# Fitting an antibody to a helical surface of FAM13B

This site on human FAM13B mixes basic, acidic and hydrophobic side chains on a helical surface. Covering it displaces water, so a binder has to compensate the polar groups it buries while fitting closely against the nonpolar ones.

Target sequence: IPLDELQQGGHPDNEVPFIVRHVVDYIEEHGGLEQQGLFQVNGNAETVEWLRQRYDSGEEVDLVKEADVPSAISLLRFFLQELPEPVIPGSLHIHLMQLSQDYNNEDEFGRKLRFLLQQLPPVNYSLLKFLCRFLANVASHHEEIWSANSLAAVFGPDVFHIYTDVEDMKEQEIVSRIMAGLLENYYEFF

Starting antibody Fv: VH: QVQLVESGGGVVQPGRSLRLSCTASGFTFSSYGMHWVRQAPAKGLEWVATIWYDGSNKQYADSVKGRFTFSRDNSQDTLYLQLNSLRPEDTAVYYCARGEDYGDYVFDYYYMDVWGQGTMVTVSS VL: AIRMTQSPSSFSASTGDRVTITCRASQGISSYVAWYQQKSGKAPKFLIYAASTLQSGVPSRFSGSGSGTDFTLTINSLQSEDFATYYCQQYYSYPLTFGQGTRVEIT

Structure prediction before any mutation:
Amino acid sequence: IPLDELQQGGHPDNEVPFIVRHVVDYIEEHGGLEQQGLFQVNGNAETVEWLRQRYDSGEEVDLVKEADVPSAISLLRFFLQELPEPVIPGSLHIHLMQLSQDYNNEDEFGRKLRFLLQQLPPVNYSLLKFLCRFLANVASHHEEIWSANSLAAVFGPDVFHIYTDVEDMKEQEIVSRIMAGLLENYYEFF
Amino acid sequence: QVQLVESGGGVVQPGRSLRLSCTASGFTFSSYGMHWVRQAPAKGLEWVATIWYDGSNKQYADSVKGRFTFSRDNSQDTLYLQLNSLRPEDTAVYYCARGEDYGDYVFDYYYMDVWGQGTMVTVSS
Amino acid sequence: AIRMTQSPSSFSASTGDRVTITCRASQGISSYVAWYQQKSGKAPKFLIYAASTLQSGVPSRFSGSGSGTDFTLTINSLQSEDFATYYCQQYYSYPLTFGQGTRVEIT
Repeated sequence: IPLDELQQGGHPDNEVPFIVRHVVDYIEEHGGLEQQGLFQVNGNAETVEWLRQRYDSGEEVDLVKEADVPSAISLLRFFLQELPEPVIPGSLHIHLMQLSQDYNNEDEFGRKLRFLLQQLPPVNYSLLKFLCRFLANVASHHEEIWSANSLAAVFGPDVFHIYTDVEDMKEQEIVSRIMAGLLENYYEFF
Repeated sequence: QVQLVESGGGVVQPGRSLRLSCTASGFTFSSYGMHWVRQAPAKGLEWVATIWYDGSNKQYADSVKGRFTFSRDNSQDTLYLQLNSLRPEDTAVYYCARGEDYGDYVFDYYYMDVWGQGTMVTVSS
Repeated sequence: AIRMTQSPSSFSASTGDRVTITCRASQGISSYVAWYQQKSGKAPKFLIYAASTLQSGVPSRFSGSGSGTDFTLTINSLQSEDFATYYCQQYYSYPLTFGQGTRVEIT
């Protein structure tokens, strides 16, 4: 279901889809930020699928009783992966890929990236901002375990829907560097 | 074929106003930033103004700021430059020029890949 | 404002000559330089952007180089249609500025 359909009629403070806010709040409230290896452990596949079906049907979900932090993370990632259009739409990909021309000029890279982020649909921007705040928070709690770079490598493909693992590794590198930059410099971009 | 055609030039007295137009064809006008550049007789090129593809951002040379107003009508593929409080030093051929395609990518960098033929503005007593 | 200074202001050349025009910026501007050709009585024609990238359709005898403050337009084996005035332009920051022009004249 497109992001704009998921967020219709929402209050400005609730501009992200309920499932995303609910899952992220759960992770932050239940010690998820302190677990070593957190994003390298998949949730139970049957549990994740069952929760996903309940959110899709509009059923009430009690994550405290019915989930654990790995399952909540898996559910968040499935949500991002299953969007009909990625959070960073394909129409912006060529513009963002051109940022590689400015890797050696941090000010110019940041200026261009900030400009391009402002071209996102409002609902996409709000979701990206919320996700990047969450991931930056994870990086700050797990500096020894989870850097912005490693979180970017995990979530970058989900945000762009770029999963190419063949000869064109350049796209994955650029995606990871953009995501890492957003996480390391959150307040500069949002 | 990509084409820009300026019009609206003429001879006016100092202090008067003039409105220049530039009509575009052969490309997706609403995806491009656009510029005005002028050239005084036997002189070099001088940038006058830039407008973003959607009209949301406009920049002016200091010599015209407060006197000139740049606008665009994307439904008519037309640019406008309102020249107010004209001075003799505003005498020039005025060119409209196409910038970068913001539909493919959007950056603040502005070079001018297509130029119109120009329209002459003469400001004299 | 970033001042662009071209040299020479003019010179005479013959067909077949190698012609070099320089443009110097008053501050570092990376590679944000474009070059234009203007024949008498005509609108400018776009040649080069990013200091060295030729626009599609521009003859390969034209080339650009430079980064930082010093930039060069080179015409290898000048042709009769190349007699014109050439302008550099910086697009690093506002205000956009052009060099004063270099006129290439026939001997």

All structures and binding effects here are computed, and none is measured. HC and LC mark the binder's heavy and light chains, and numbering runs sequentially along each chain instead of following an antibody scheme. A script chooses the swaps. Each mutant is built on, and compared with, the best design so far, called the reference. The first reference is the starting Fv, which has no reliable placement on the target.

## The HC CDR3 loop

HC D104E, Y105D and Y109P together leave predicted binding as poor as before. They lengthen an acid and trade two tyrosines for an aspartate and a proline. Neither design settles convincingly on the target, so there are no contacts to compare, and the swaps are dropped.

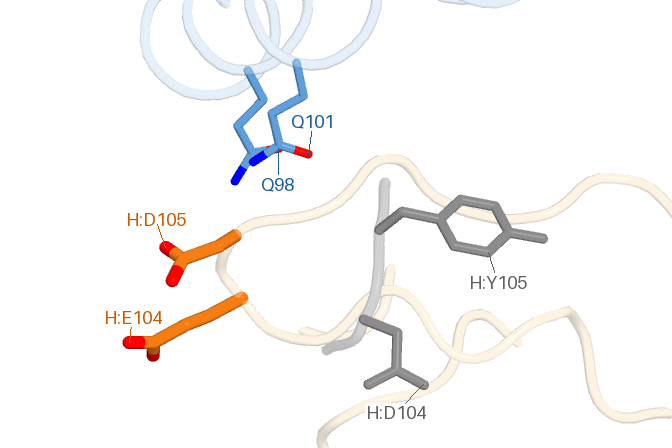
HC Y105D and D104E near target Gln98 and Gln101, with the old binder laid onto the new pose, old side chains in gray, new ones in orange and target residues in blue. Only one of the repeated predictions is pictured each time, with dashes for its possible hydrogen bonds; the text follows the consensus of the predictions, so the two can differ.

HC Y109P alone performs no better in silico than the start. Proline restricts the backbone, but that restriction by itself does not yield a dependable pose. The reference is unchanged.

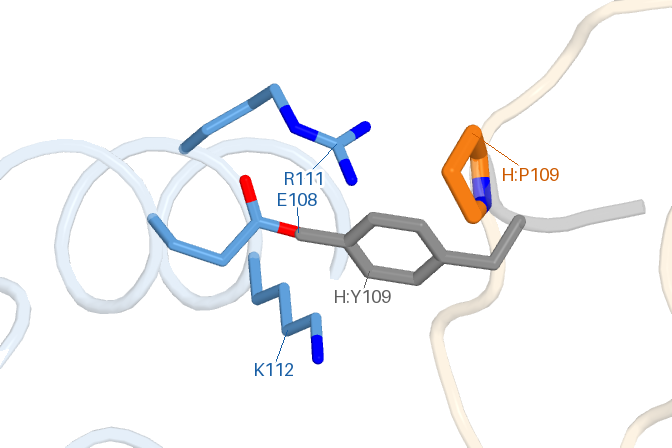
HC Y109P with target Glu108, Arg111 and Lys112.

The mutant with HC V106W, Y111A and V114I is expected neither to help nor to hurt. It moves aromatic bulk toward the middle of the loop and slightly enlarges a residue at the base. Placement remains uncertain, and nothing is kept.

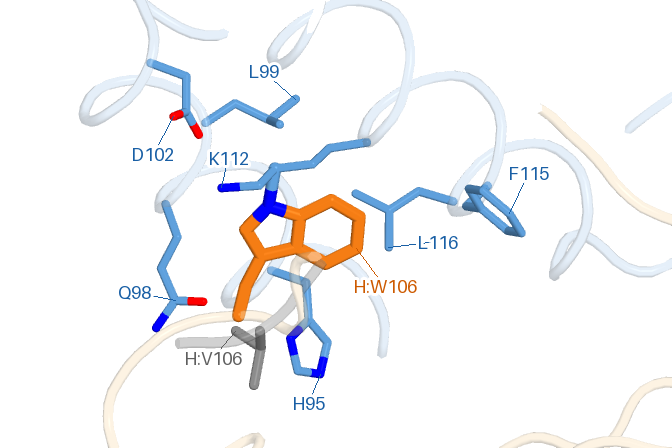
HC V106W, with the old binder overlaid on the new pose, among target His95, Gln98, Leu99, Asp102, Lys112, Phe115 and Leu116.

Pairing HC E100S with F107W makes no difference to predicted binding. Removing a negative charge and enlarging an aromatic ring still gives no trustworthy interface, so the starting Fv remains the reference.

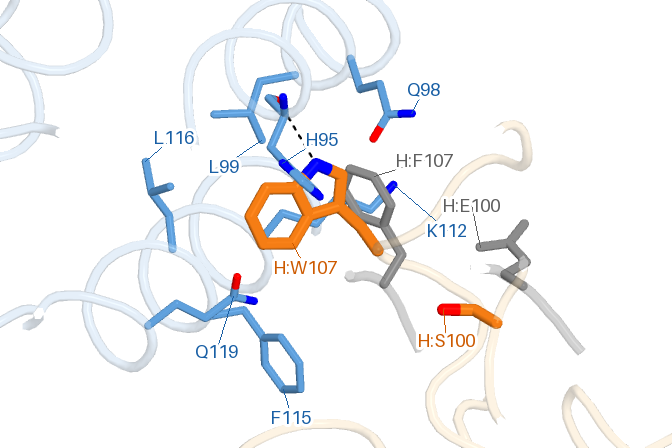
HC F107W and E100S with target His95, Gln98, Leu99, Lys112, Phe115, Leu116 and Gln119.

With HC F107W and Y109P, the design fares as poorly in silico as the reference. The larger ring and stiffer backbone do not define a binding mode, and this mutant is also set aside.

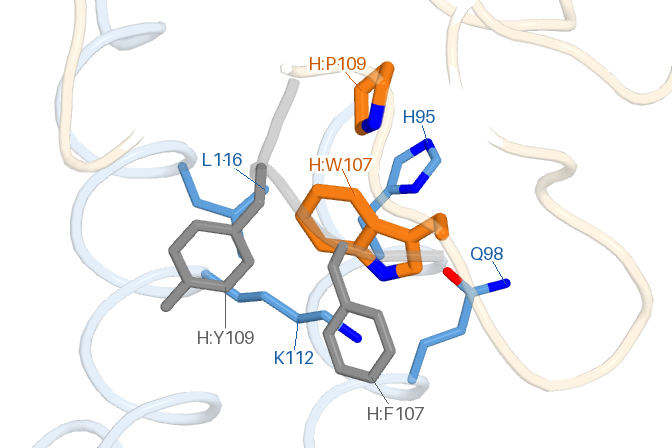
HC F107W and Y109P near target His95, Gln98, Lys112 and Leu116, with the old binder superposed on the new pose.

Combining HC D101S, Y102G, D104E, F107W and Y109P is predicted to boost binding. The pose is still unreliable, so contacts cannot explain the gain. Only D101S and Y102G are previously untried, and losing an acid while gaining a flexible glycine may let the loop take another shape. They are not tested apart from the rest, however, so the credit belongs to the set. All five swaps enter the reference.

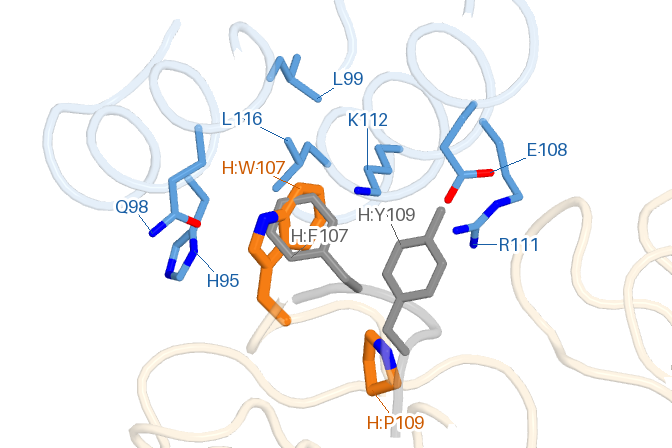
HC F107W and Y109P with target His95, Gln98, Leu99, Glu108, Arg111, Lys112 and Leu116.

## The centre and flanks of HC CDR3

HC V106Y with D108A is predicted to weaken binding. These swaps add a ring on one side of HC Trp107 and remove a carboxylate on the other. Without a credible pose before or after, the cause is unresolved, and both are discarded.

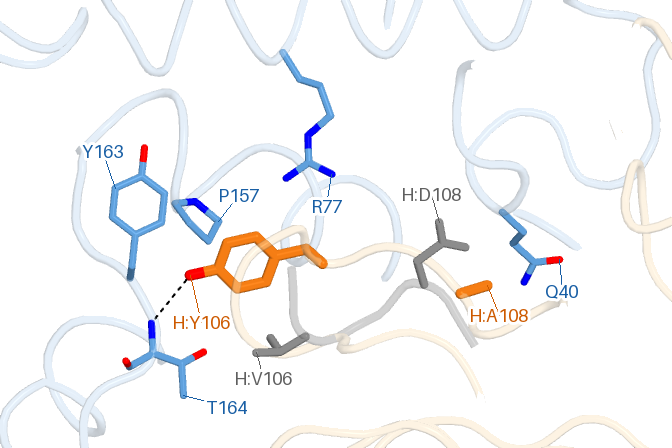
HC V106Y and D108A, with the old binder laid onto the new pose, alongside target Gln40, Arg77, Pro157, Tyr163 and Thr164.

A mutant carrying HC G99D, V106Y and D108S underperforms in silico. Like the preceding one, it gains HC Tyr106 and loses HC Asp108, which suggests that one or both changes suit this version of the loop poorly. No dependable contacts are available to check the idea, and the reference stands.

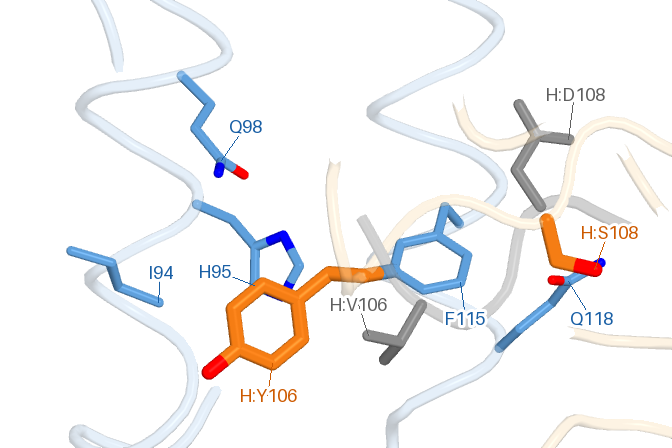
HC V106Y and D108S near target Ile94, His95, Gln98, Phe115 and Gln118, with the old binder overlaid on the new pose.

The single swap HC Y105D is predicted to be tolerated, with about the same result as the reference. The aromatic ring seems dispensable here, although the uncertain pose reveals no partner for either side chain. The swap is not carried forward.

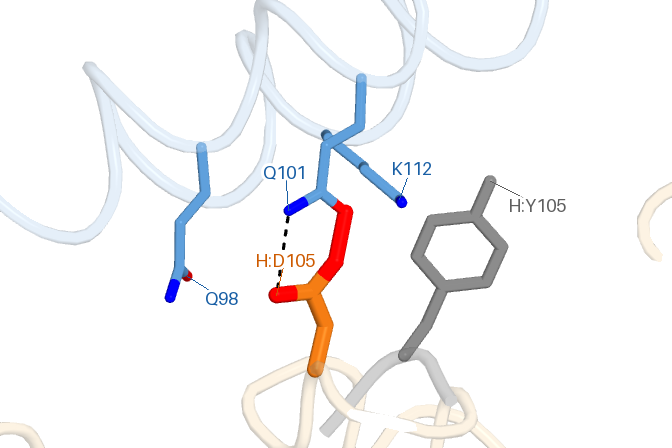
HC Y105D with target Gln98, Gln101 and Lys112.

Making HC Y105D and D108A together is expected to hurt. Since Y105D alone is roughly neutral, the comparison points to D108A as the liability in this background. HC Asp108 might support the loop's shape or favor a basic patch, but neither pose is firm enough to tell. The reference is retained.

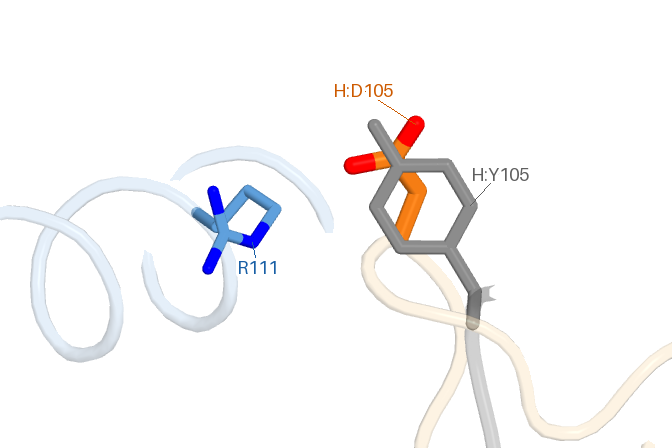
HC Y105D and target Arg111, with the old binder superposed on the new pose.

HC G103Y, Y105D and V106Y are jointly predicted to diminish binding. Placement is again unresolved, and the swaps are dropped. Every mutant so far with HC Tyr106 has lost ground, but always alongside other changes, so that tyrosine cannot be singled out.

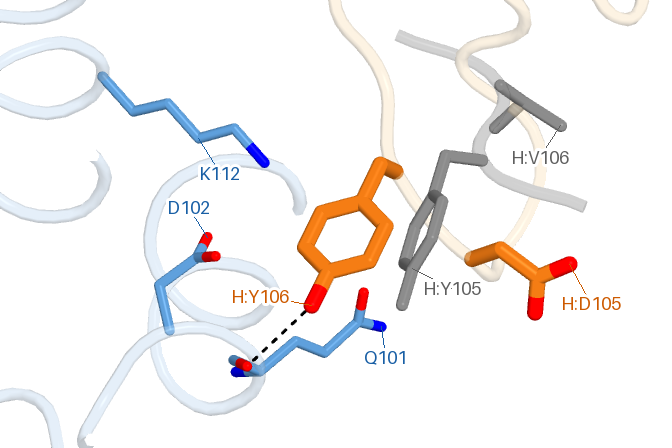
HC V106Y and Y105D near target Gln101, Asp102 and Lys112, with the old binder laid onto the new pose.

The set HC V106Y, D108A, M112F and V114Y is predicted to strengthen binding greatly. All four swaps join the reference, which now has a pose that can be interpreted. HC Ala108 only grazes target Arg111 and Lys112, while HC Tyr106, Phe112 and Tyr114 make no consistent contact with the target.

V106Y and D108A underperform as a pair on the same background, so the reversal comes from adding M112F, V114Y or both. Direct contacts do not explain it. One possibility is that aromatic residues near the base of CDR3 brace the loop or alter its packing against the LC, presenting other residues to the target.

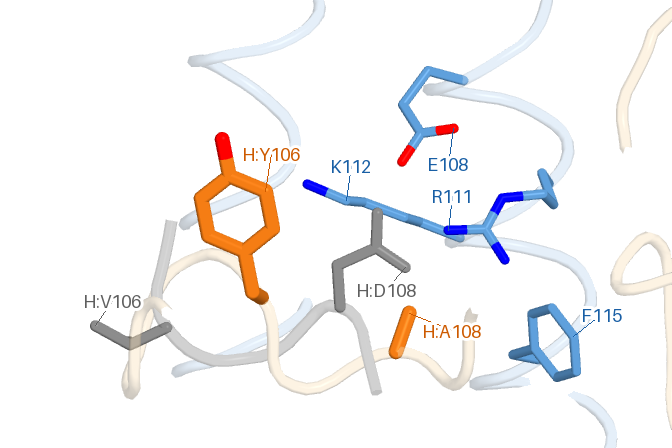
HC D108A and V106Y with target Glu108, Arg111, Lys112 and Phe115.

With HC G99D, E100S, G103Y and Y105D, the mutant outperforms the reference in silico. Where HC Tyr105 merely brushes target Gln98, the new Asp105 lies against target Lys112 and forms a salt bridge with it. HC positions 99, 100 and 103 have no persistent target contact before or after. Elsewhere, HC Tyr106 gains a hydrogen bond and packing with target His95, while HC Trp52 loses its contact with target Leu116.

Pairing a carboxylate with lysine is a plausible source of the gain, and it may need an already positioned loop, which would fit the earlier neutral result for Y105D. The other swaps could also contribute through loop shape. All four are carried forward.

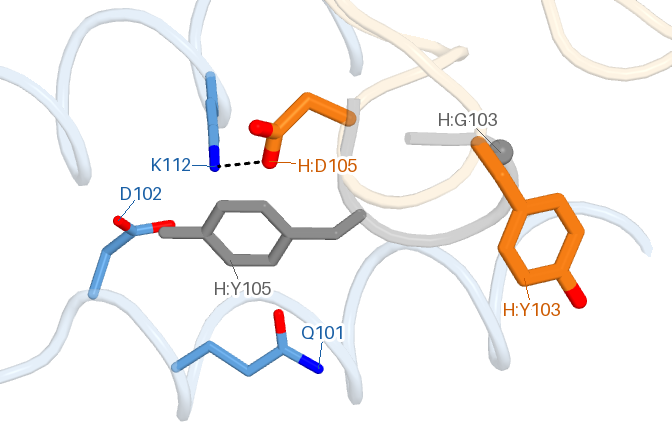
HC Y105D and G103Y with target Gln101, Asp102 and Lys112.

## Where HC CDR3 and LC CDR3 meet the target

HC A108E together with LC Y92E is predicted to be severely damaging. In the reference, HC Ala108 sits against target Lys112, whereas the glutamate makes only glancing contact with target Glu108, Arg111 and Lys112. LC Tyr92 packs against target Arg114 and hydrogen bonds to it through both backbone and side chain. LC Glu92 exchanges those interactions for a salt bridge to the same arginine.

The effects spread. HC Asp105 loses its packing and salt bridge with target Lys112, and HC Tyr106 loses its hydrogen bond to target His95. HC Trp52 gains packing with target Leu92 and Leu116 and a hydrogen bond to target Gln119, evidently without making up the loss. The added acids may shift the interface and cost more in lost hydration than they repay, though neither swap is isolated. Both are rejected.

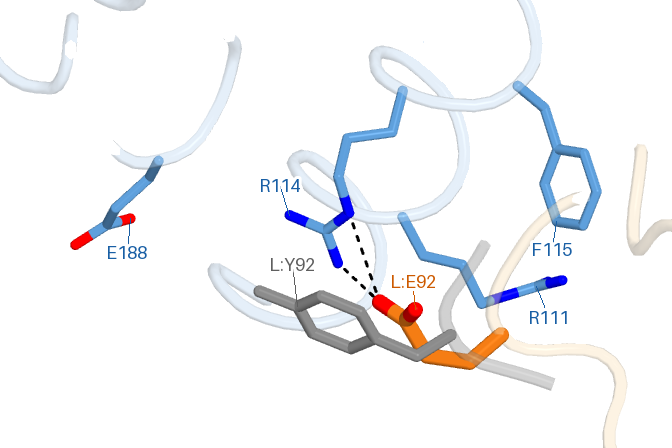
LC Y92E with target Arg111, Arg114, Phe115 and Glu188.

## The whole interface

The best design carries HC G99D, E100S, D101S, Y102G, G103Y, D104E, Y105D, V106Y, F107W, D108A, Y109P, M112F and V114Y, with the LC unchanged. It far outperforms the start in silico, and its interface is predicted with moderate confidence.

Its sequence: VH: QVQLVESGGGVVQPGRSLRLSCTASGFTFSSYGMHWVRQAPAKGLEWVATIWYDGSNKQYADSVKGRFTFSRDNSQDTLYLQLNSLRPEDTAVYYCARDSSGYEDYWAPYYFDYWGQGTMVTVSS VL: AIRMTQSPSSFSASTGDRVTITCRASQGISSYVAWYQQKSGKAPKFLIYAASTLQSGVPSRFSGSGSGTDFTLTINSLQSEDFATYYCQQYYSYPLTFGQGTRVEIT

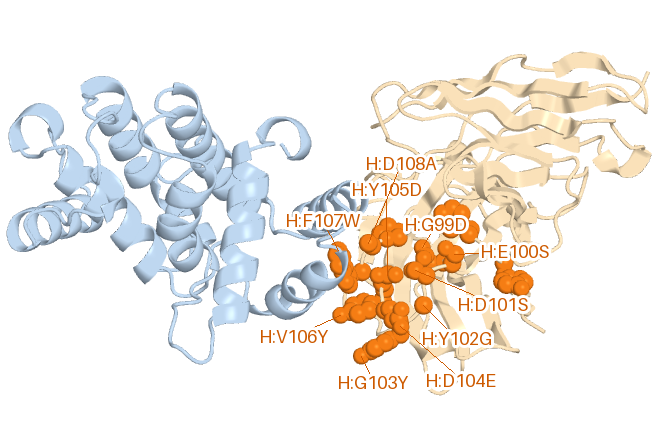
The whole complex, with the target in pale blue, the binder in pale orange and side chains that differ from the start as orange spheres.

The predictions favor an HC CDR3 that surrounds target Lys112 with an acid at HC 105, a large aromatic at HC 107 and a small side chain at HC 108. HC Trp107 also covers target His95 and Leu116, and HC Tyr106 offers that histidine both packing and a hydrogen bond. HC Pro109 rests on target Phe115 while its backbone bonds to target Arg111. HC Tyr110 packs against and hydrogen bonds to target Glu108 and Arg111.

On the LC, the modelled interface relies on tyrosines, which combine broad surfaces with hydrogen bonding. LC Tyr32 engages target Asp107, Glu108 and Arg111. LC Tyr91, Tyr92 and Tyr94 pack against target Arg111, Arg114 and Gln118 respectively, each also bonding through its backbone. LC Tyr94 and Leu96 cover target Phe115, and LC Ser30 and Ser93 meet target Asp107 and Arg114. From HC CDR2, Trp52 and Asn57 lie against target Gln119, and HC Gln59 bonds to the backbone of target Gln118. Most of these supporting positions are never varied, so their roles rest on the model alone.

The predictions also favor keeping the aromatic pair HC Phe112 and Tyr114, despite its lack of steady target contact. They disfavor installing HC Tyr106 and Ala108 without that pair, and placing glutamates at HC 108 and LC 92 together, even with basic target residues close by.